# Recognizing an Acidic Helix and Its Nonpolar Neighbors

A surface that sets carboxylates beside nonpolar side chains poses a double problem: a binder must exclude water from one region without stranding charges in the other. Such a site lay on a virulence factor domain-containing protein from an Actinomycetes bacterium, here paired with a 69-residue minibinder. All structures and binding outcomes were computed predictions, with no experimental affinity data behind them.

Target sequence: MIRWRDIPAQVIARRGRDTARRLMPESFQEAIDAAAMVAGLTGSDEYAASFRTERRPCGEDLEAEAEAAYQRLLAEWTPEVLRAAVRSGGLREGGAG

Starting binder: SEEELRRAVAFLPIQAEVWERGGIFTPEQIPRIVRRKLRRLLAAGASDAEGLERVRELLEKYERKVAAQ

Predicted starting complex, target first:
């Protein structure tokens, strides 16, 4: 999974050269933009440094793995959770620095 | 506010560069995302001509790049 601070941006399931991708809905990218403005992290280096790639083992069916992860993130990141993360500059509750 | 909109417009070229270099989004995805954001900023009243022109040039660059692939 790729995220900016704690906010998910894209799910990528990969095995060798094969990949499956799910772009999070537009509201997630809007939340990332707003969060970056709140945190003052809009310079090239600062913005880039907050992207993280989280890796974990996945099964053989990349499309199914990507879809399942996408749906879990949608359920976890409700509009209310997204708005709270924006106010915290992109940090999930309990993850504030 | 007008300053916030100006800052948001100026952020788009920075974001696009970071996305491409980091492999965050594909070259096909980048101009689609930028166009959507620009549309929302214009609807919100973005009016900084220099910033808007830079975003238009950015979009043309990516559209040429995608067409060449």
């Amino acid at each position: 999974m790729i995220r900016w601070r704690d906010i998910p941006a894209q799910v990528i399931a990969r095995r060798g050269r094969d990949t499956a991708r799910r772009l999070m809905p537009e509201s997630f990218q809007e939340a990332i933009d707003a969060a970056a403005m709140v945190a003052g992290l809009t310079g090239s280096d600062e913005y880039a440094a907050s992207f993280r790639t989280e890796r974990r083992p996945c099964g053989e069916d990349l499309e199914a793995e990507a879809e399942a992860a996408y749906q879990r993130l949608l359920a976890e990141w409700t509009p209310e959770v997204l708005r709270a993360a924006v106010r915290s500059g992109g940090l999930r509750e309990g993850g504030a620095g | 506010s007008e300053e916030e909109l100006r800052r948001a417009v100026a952020f788009l070229p920075i974001q696009a560069e970071v996305w491409e270099r980091g492999g965050i989004f594909t070259p096909e995805q980048i101009p689609r995302i930028v166009r959507r954001k620009l549309r929302r900023l214009l609807a919100a009243g973005a009016s900084d001509a220099e910033g808007l022109e830079r975003v238009r040039e950015l979009l043309e660059k990516y559209e040429r790049k995608v067409a060449a692939q």

In the starting model, the binder's first helix laid F11, I14, V18 and W19 across a patch formed by target A36, M37, T42, S44, Y47, A48 and F51, while binder Q15 hydrogen-bonded to target D33 and Y47. A binder loop carried I24 and F25 toward the target's strands. From the second helix, R36, K37 and R40 formed salt bridges with the target's acidic E26, E30 and D33.

Each mutant was built from, and compared with, the best design so far, called the reference. Mutations always refer to the binder.

## The helical scaffold

The first mutant combined I14->K with V18->A, and its predicted affinity was lower. In the reference, binder I14 had rested against target S44, and V18 had nestled among target S44, Y47, A48 and F51. The mutant could not be placed reliably on the target, so its contacts were unknown. Alanine would fill less space and lysine would bring charge to an uncharged patch, but the two effects could not be separated.

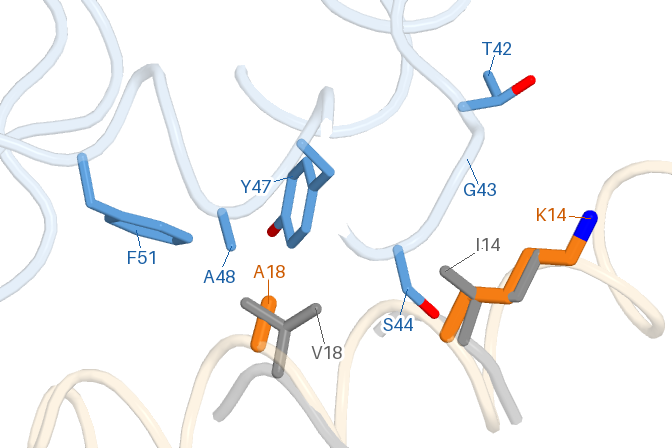
V18->A and I14->K near target S44, Y47, A48 and F51, with old side chains in gray, new ones in orange and target residues in blue. Here and below, any dashes link polar atoms that lie close in one sampled model; some don't hold up in repeat predictions, and the text doesn't count them.

Pairing V18->A with K37->F was predicted to be strongly deleterious. Binder K37, on the second helix, had formed salt bridges with target E30 and D33, which phenylalanine could not do. Again no dependable binding geometry emerged. Weakening nonpolar packing and charge pairing together plausibly accounted for the loss.

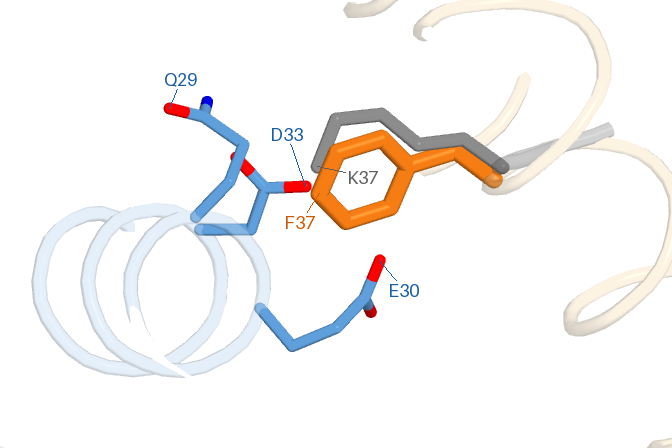
K37->F beside target Q29, E30 and D33, with the mutant laid onto the reference pose.

S47->T with A49->R was predicted to be neutral. These binder positions, in a loop and the third helix respectively, made no lasting contact with the target before or after mutation. The starting design remained the reference.

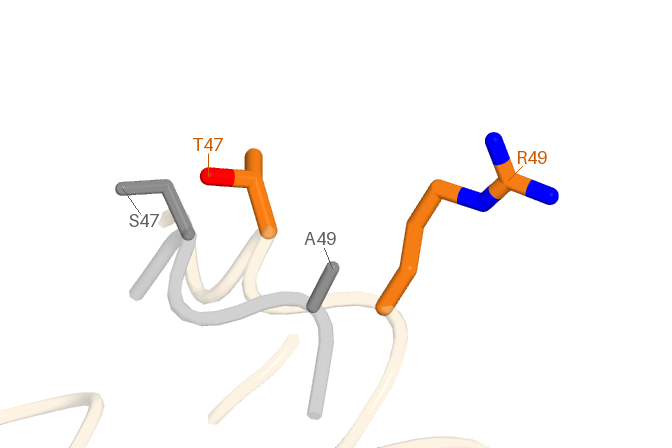
S47->T and A49->R, with no target residue near enough to be drawn.

## The loop facing the target's strands

With I24->F and P27->L, the modelled interface improved greatly. Binder F24 kept what isoleucine had held: packing against target I2 and F51, and a backbone hydrogen bond to target Q10. Position 27, also in the loop, stayed clear of the target. Elsewhere, binder F25 lost touch with target Q29, and binder R36 lost its salt bridge to target E26.

A broad aromatic ring may have covered I2 and F51 more fully, although removing a proline could also have let the loop settle differently. Neither mutation was tested alone, and both passed into the new reference.

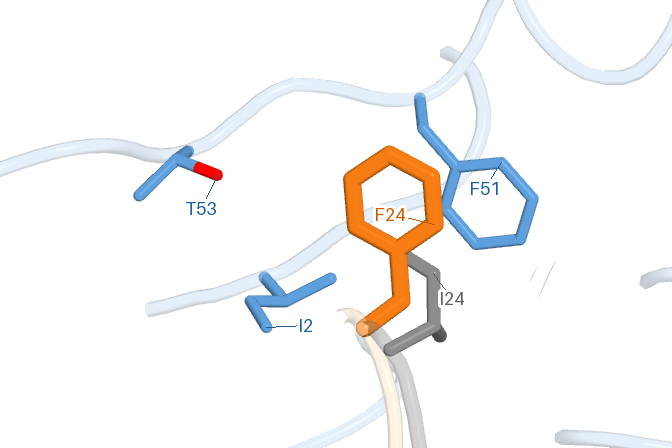
I24->F beside target I2, F51 and T53.

## Side chains along the target's helices

The single mutation Q15->M made predicted affinity much lower. Glutamine, on the binder's first helix, had hydrogen-bonded to target D33 and Y47, whereas methionine merely lay against them. Binder R36 regained its salt bridge to target E26, and binder T26 lost contact with target R21. The likely inference was that a nonpolar side chain suited this spot poorly, shielding a carboxylate and a hydroxyl from water while offering little in return.

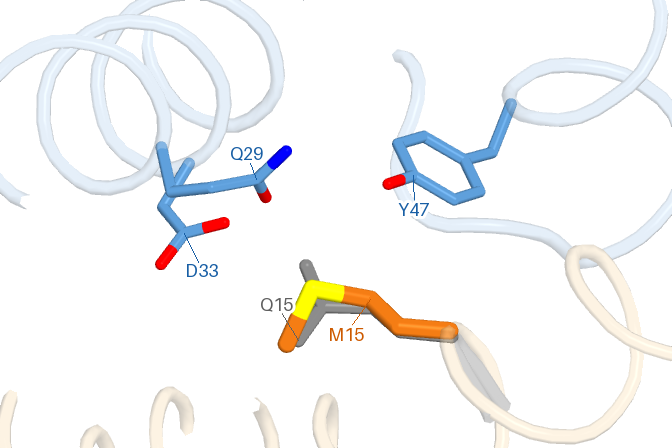
Q15->M among target Q29, D33 and Y47.

A mutant carrying I14->K and R21->E underperformed in silico. Where binder I14 had packed against target S44, lysine only grazed target T42 and S44. Binder R21 had brushed target S44 and A48, and glutamate made no consistent contact. Looser packing at position 14 was a reasonable explanation, though the charge reversal at 21 may have contributed.

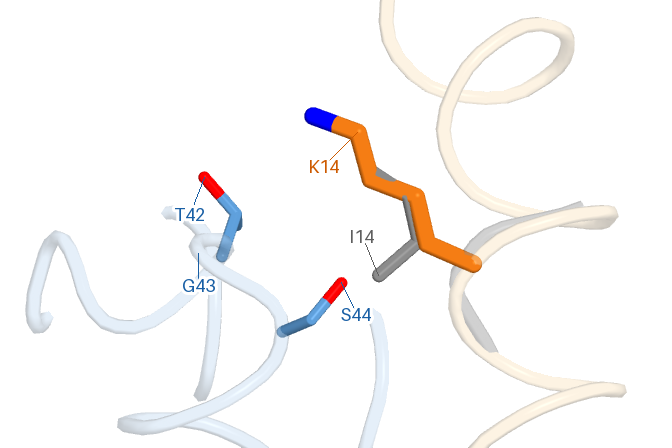
I14->K near target T42, G43 and S44.

R40->N left predicted affinity essentially unchanged. The arginine on the binder's second helix had lain against target E30 and formed a salt bridge with it; the shorter, neutral asparagine hydrogen-bonded to target E26 instead. Either that salt bridge was worth little, as is common for pairs exposed to water, or the new bond made up for it. The reference kept R40.

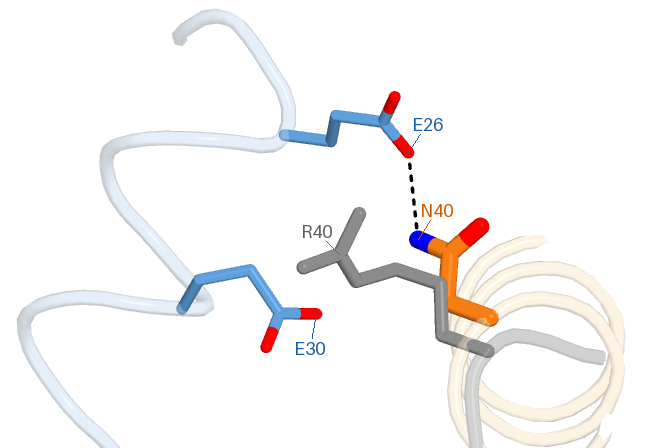
R40->N beside target E26 and E30.

## The margins of the interface

E4->A was predicted to be beneficial and entered the reference. Neither glutamate nor alanine at this position, near the start of the binder's first helix, engaged the target, so contacts did not explain the gain. Alanine favors helices, and removing a negative charge might have eased the approach to an acidic site, but both ideas remained conjecture.

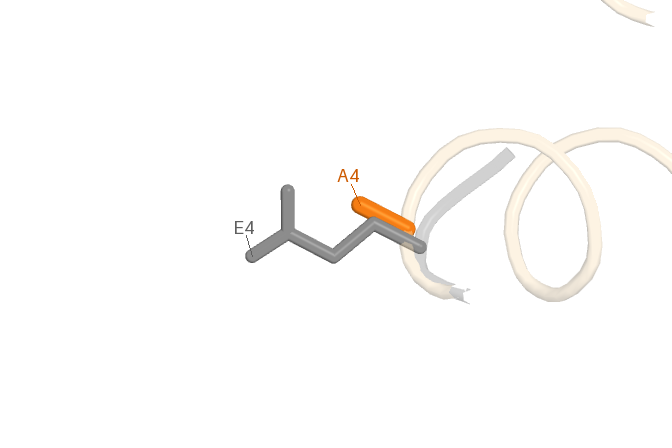
E4->A, with no target residue within drawing range.

When I14->K was combined with G51->A, the modelled interface deteriorated severely. Binder I14 had been in contact with target S44, while G51 sat in the binder's third helix without engaging the target. The mutant yielded no trustworthy pose. Lysine at 14 had now appeared in three unfavorable mutants, always with another mutation, which made it suspect without establishing it as the cause.

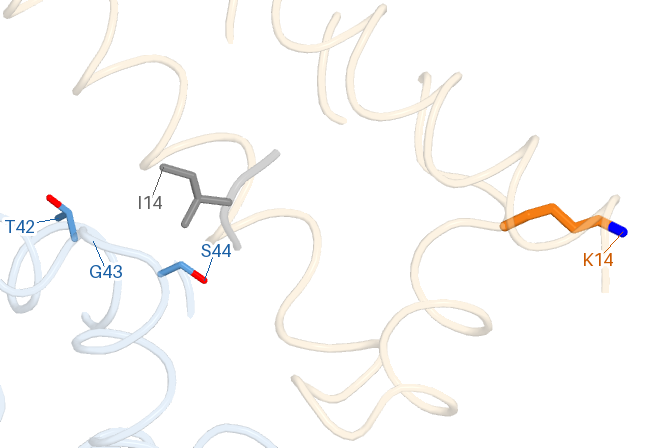
I14->K near target T42, G43 and S44, with the mutant superposed on the reference pose.

L41->Y together with G51->A also gave far lower predicted affinity. Neither binder L41, on the second helix, nor G51 had made a steady target contact, yet the mutant's placement became uncertain. The reference contacts offered no explanation. Both mutations added bulk and might have disturbed packing between the binder's own helices.

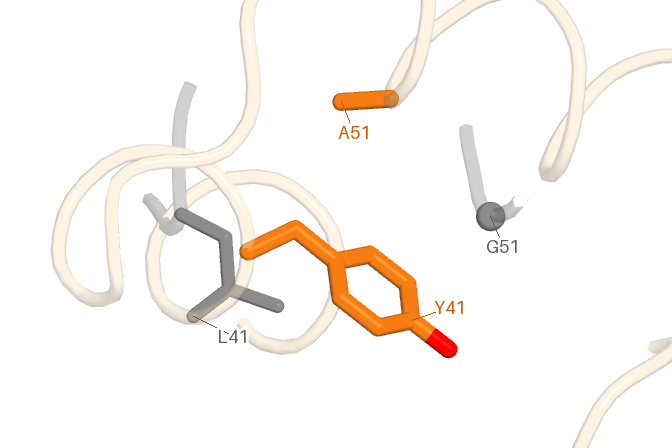
L41->Y and G51->A laid onto the reference pose, with no target residue close enough to show.

## Around target D33

Q15->E with E50->P was predicted to be neutral, and the reference stood. Binder E15 still rested on target Y47, but glutamine's hydrogen bonds were gone and the new carboxylate sat close to the like charge of target D33. Position 50, in the third helix, had no stable contact in either form.

This tolerance showed that lost hydrogen bonds alone probably did not explain the methionine result. Polarity may have mattered more, since glutamate, like glutamine, could keep favorable interactions with water.

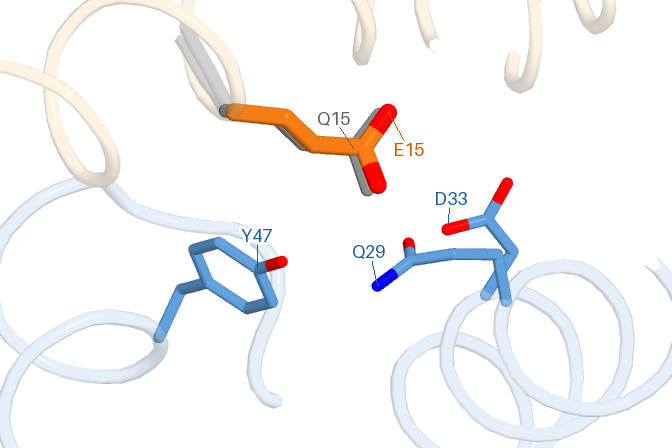
Q15->E near target Q29, D33 and Y47.

Combined instead with A49->R, Q15->E outperformed the reference in silico. Binder E15 again lay on target Y47 and near target D33, and R49 did not engage the target. Other contacts shifted: binder F11 gained packing against target D33, binder I33 met target Q29, and binder K37 hydrogen-bonded to that same glutamine. Binder R40 lost a salt bridge that it had made to target E26 in the reference.

The closer fit around target Q29 and D33 may have outweighed the repulsion, and arginine may have offset the added negative charge. Each mutation had previously appeared in a neutral pair, so neither could take sole credit. Both were carried forward.

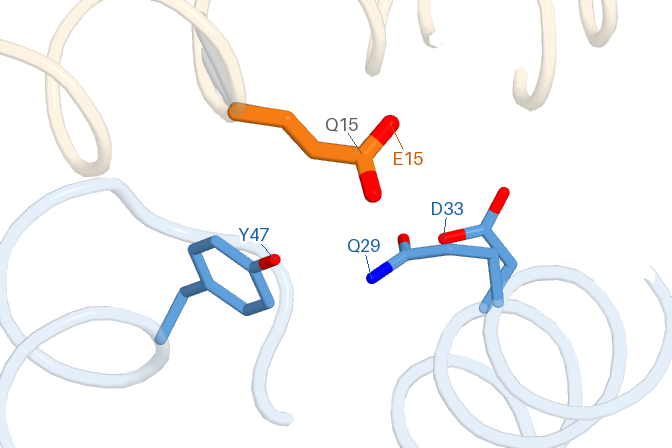
Q15->E, from the mutant also carrying A49->R, beside target Q29, D33 and Y47.

R21->K with K37->F sharply underperformed in silico. Binder R21 had no persistent target contact in this reference. K37, by contrast, had packed along target Q29 and D33, hydrogen-bonding to the former and forming a salt bridge with the latter. No reliable complex was obtained for the mutant. Because arginine to lysine preserved charge, and K37->F had already appeared in a large loss, removal of the K37 ammonium group was the likelier cause.

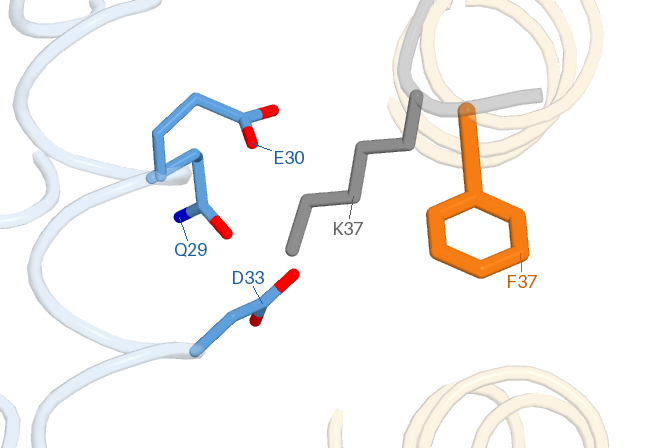
K37->F against target Q29, E30 and D33, with the mutant overlaid on the reference pose.

## Positions away from the contact surface

E2->P and A10->D together made no appreciable difference to predicted affinity. Both lay in the binder's first helix, and neither held a target contact before or after. Binder R21 gained a hydrogen bond to target S44 without evident benefit, and the mutations were not retained.

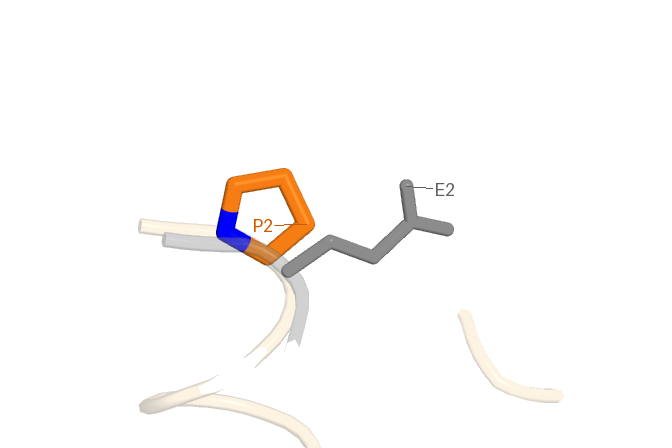
E2->P, with no target residue near enough to appear.

For P31->A with K61->R, the modelled interface held level. These positions, in the binder's second and third helices, stayed out of contact. Binder F25 picked up target A9, while contacts lapsed between binder F11 and target D33, binder Q29 and target L23, and binder I33 and target Q29. That such contacts could vanish at little predicted cost argued against relying on them to explain the earlier gain. The reference was unchanged.

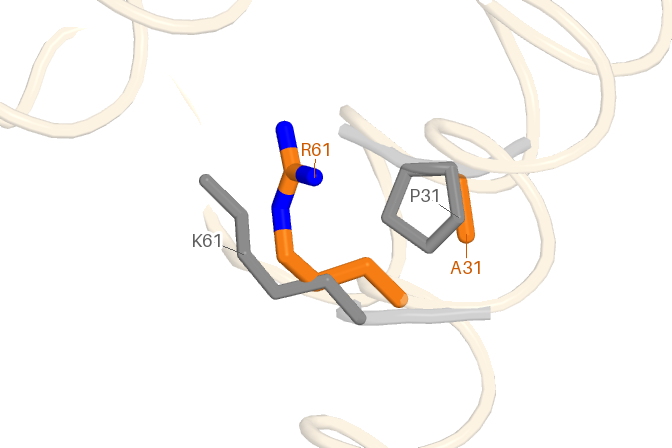
P31->A and K61->R, with no target residue close enough to be drawn.

E2->P alone was predicted to be neutral and was not kept. Neither residue engaged the target, and proline is commonly tolerated in a helix's first turn. Since this mutation also removed a negative charge, a simple charge explanation for E4->A looked less convincing.

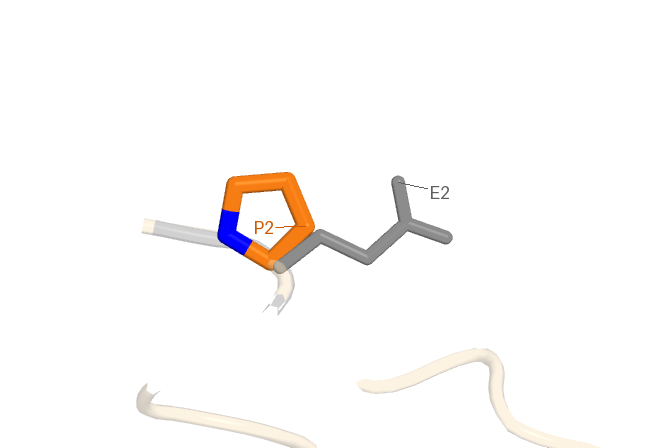
E2->P as a single mutation, with no target residue in drawing range.

## The interface as a whole

The best design carried E4->A, Q15->E, I24->F, P27->L and A49->R. It far outperformed the starting binder in silico, and its interface was modelled with confidence.

Final binder: SEEALRRAVAFLPIEAEVWERGGFFTLEQIPRIVRRKLRRLLAAGASDREGLERVRELLEKYERKVAAQ

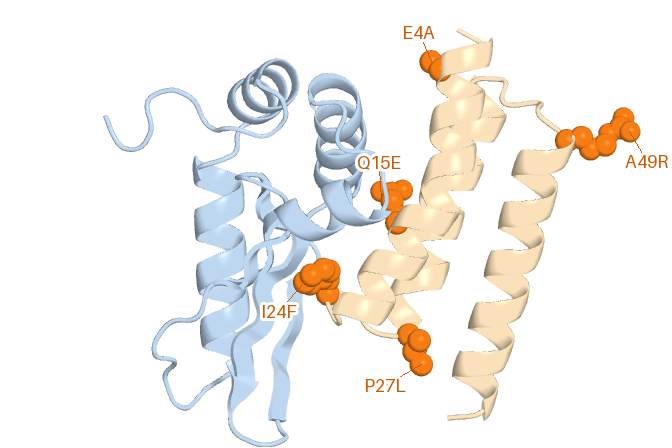
The final complex, with the target in pale blue, the binder in pale orange and side chains that differ from the start as orange spheres.

The predictions favored a nonpolar face on the binder's first helix, with branched I14 against target S44 and V18 against target Y47, A48 and F51. Binder F11 covered target A36, M37, T42 and Y47, and W19 hydrogen-bonded to Y47 and contacted F51, though neither was varied. In the loop, the favored combination was L27 with an aromatic F24, which met target I2 and F51 while its backbone bonded to target Q10.

Near target D33, the models favored a polar residue at binder position 15, either glutamine or glutamate, and lysine at 37. Position 40 accepted arginine or asparagine. Away from the interface, alanine at 4 was preferred, and R49 helped only in combination with E15.

The clearest mutation to avoid was Q15->M. The predictions also disfavored mutants containing I14->K, V18->A, K37->F, G51->A or L41->Y, although each of these was judged only alongside another mutation.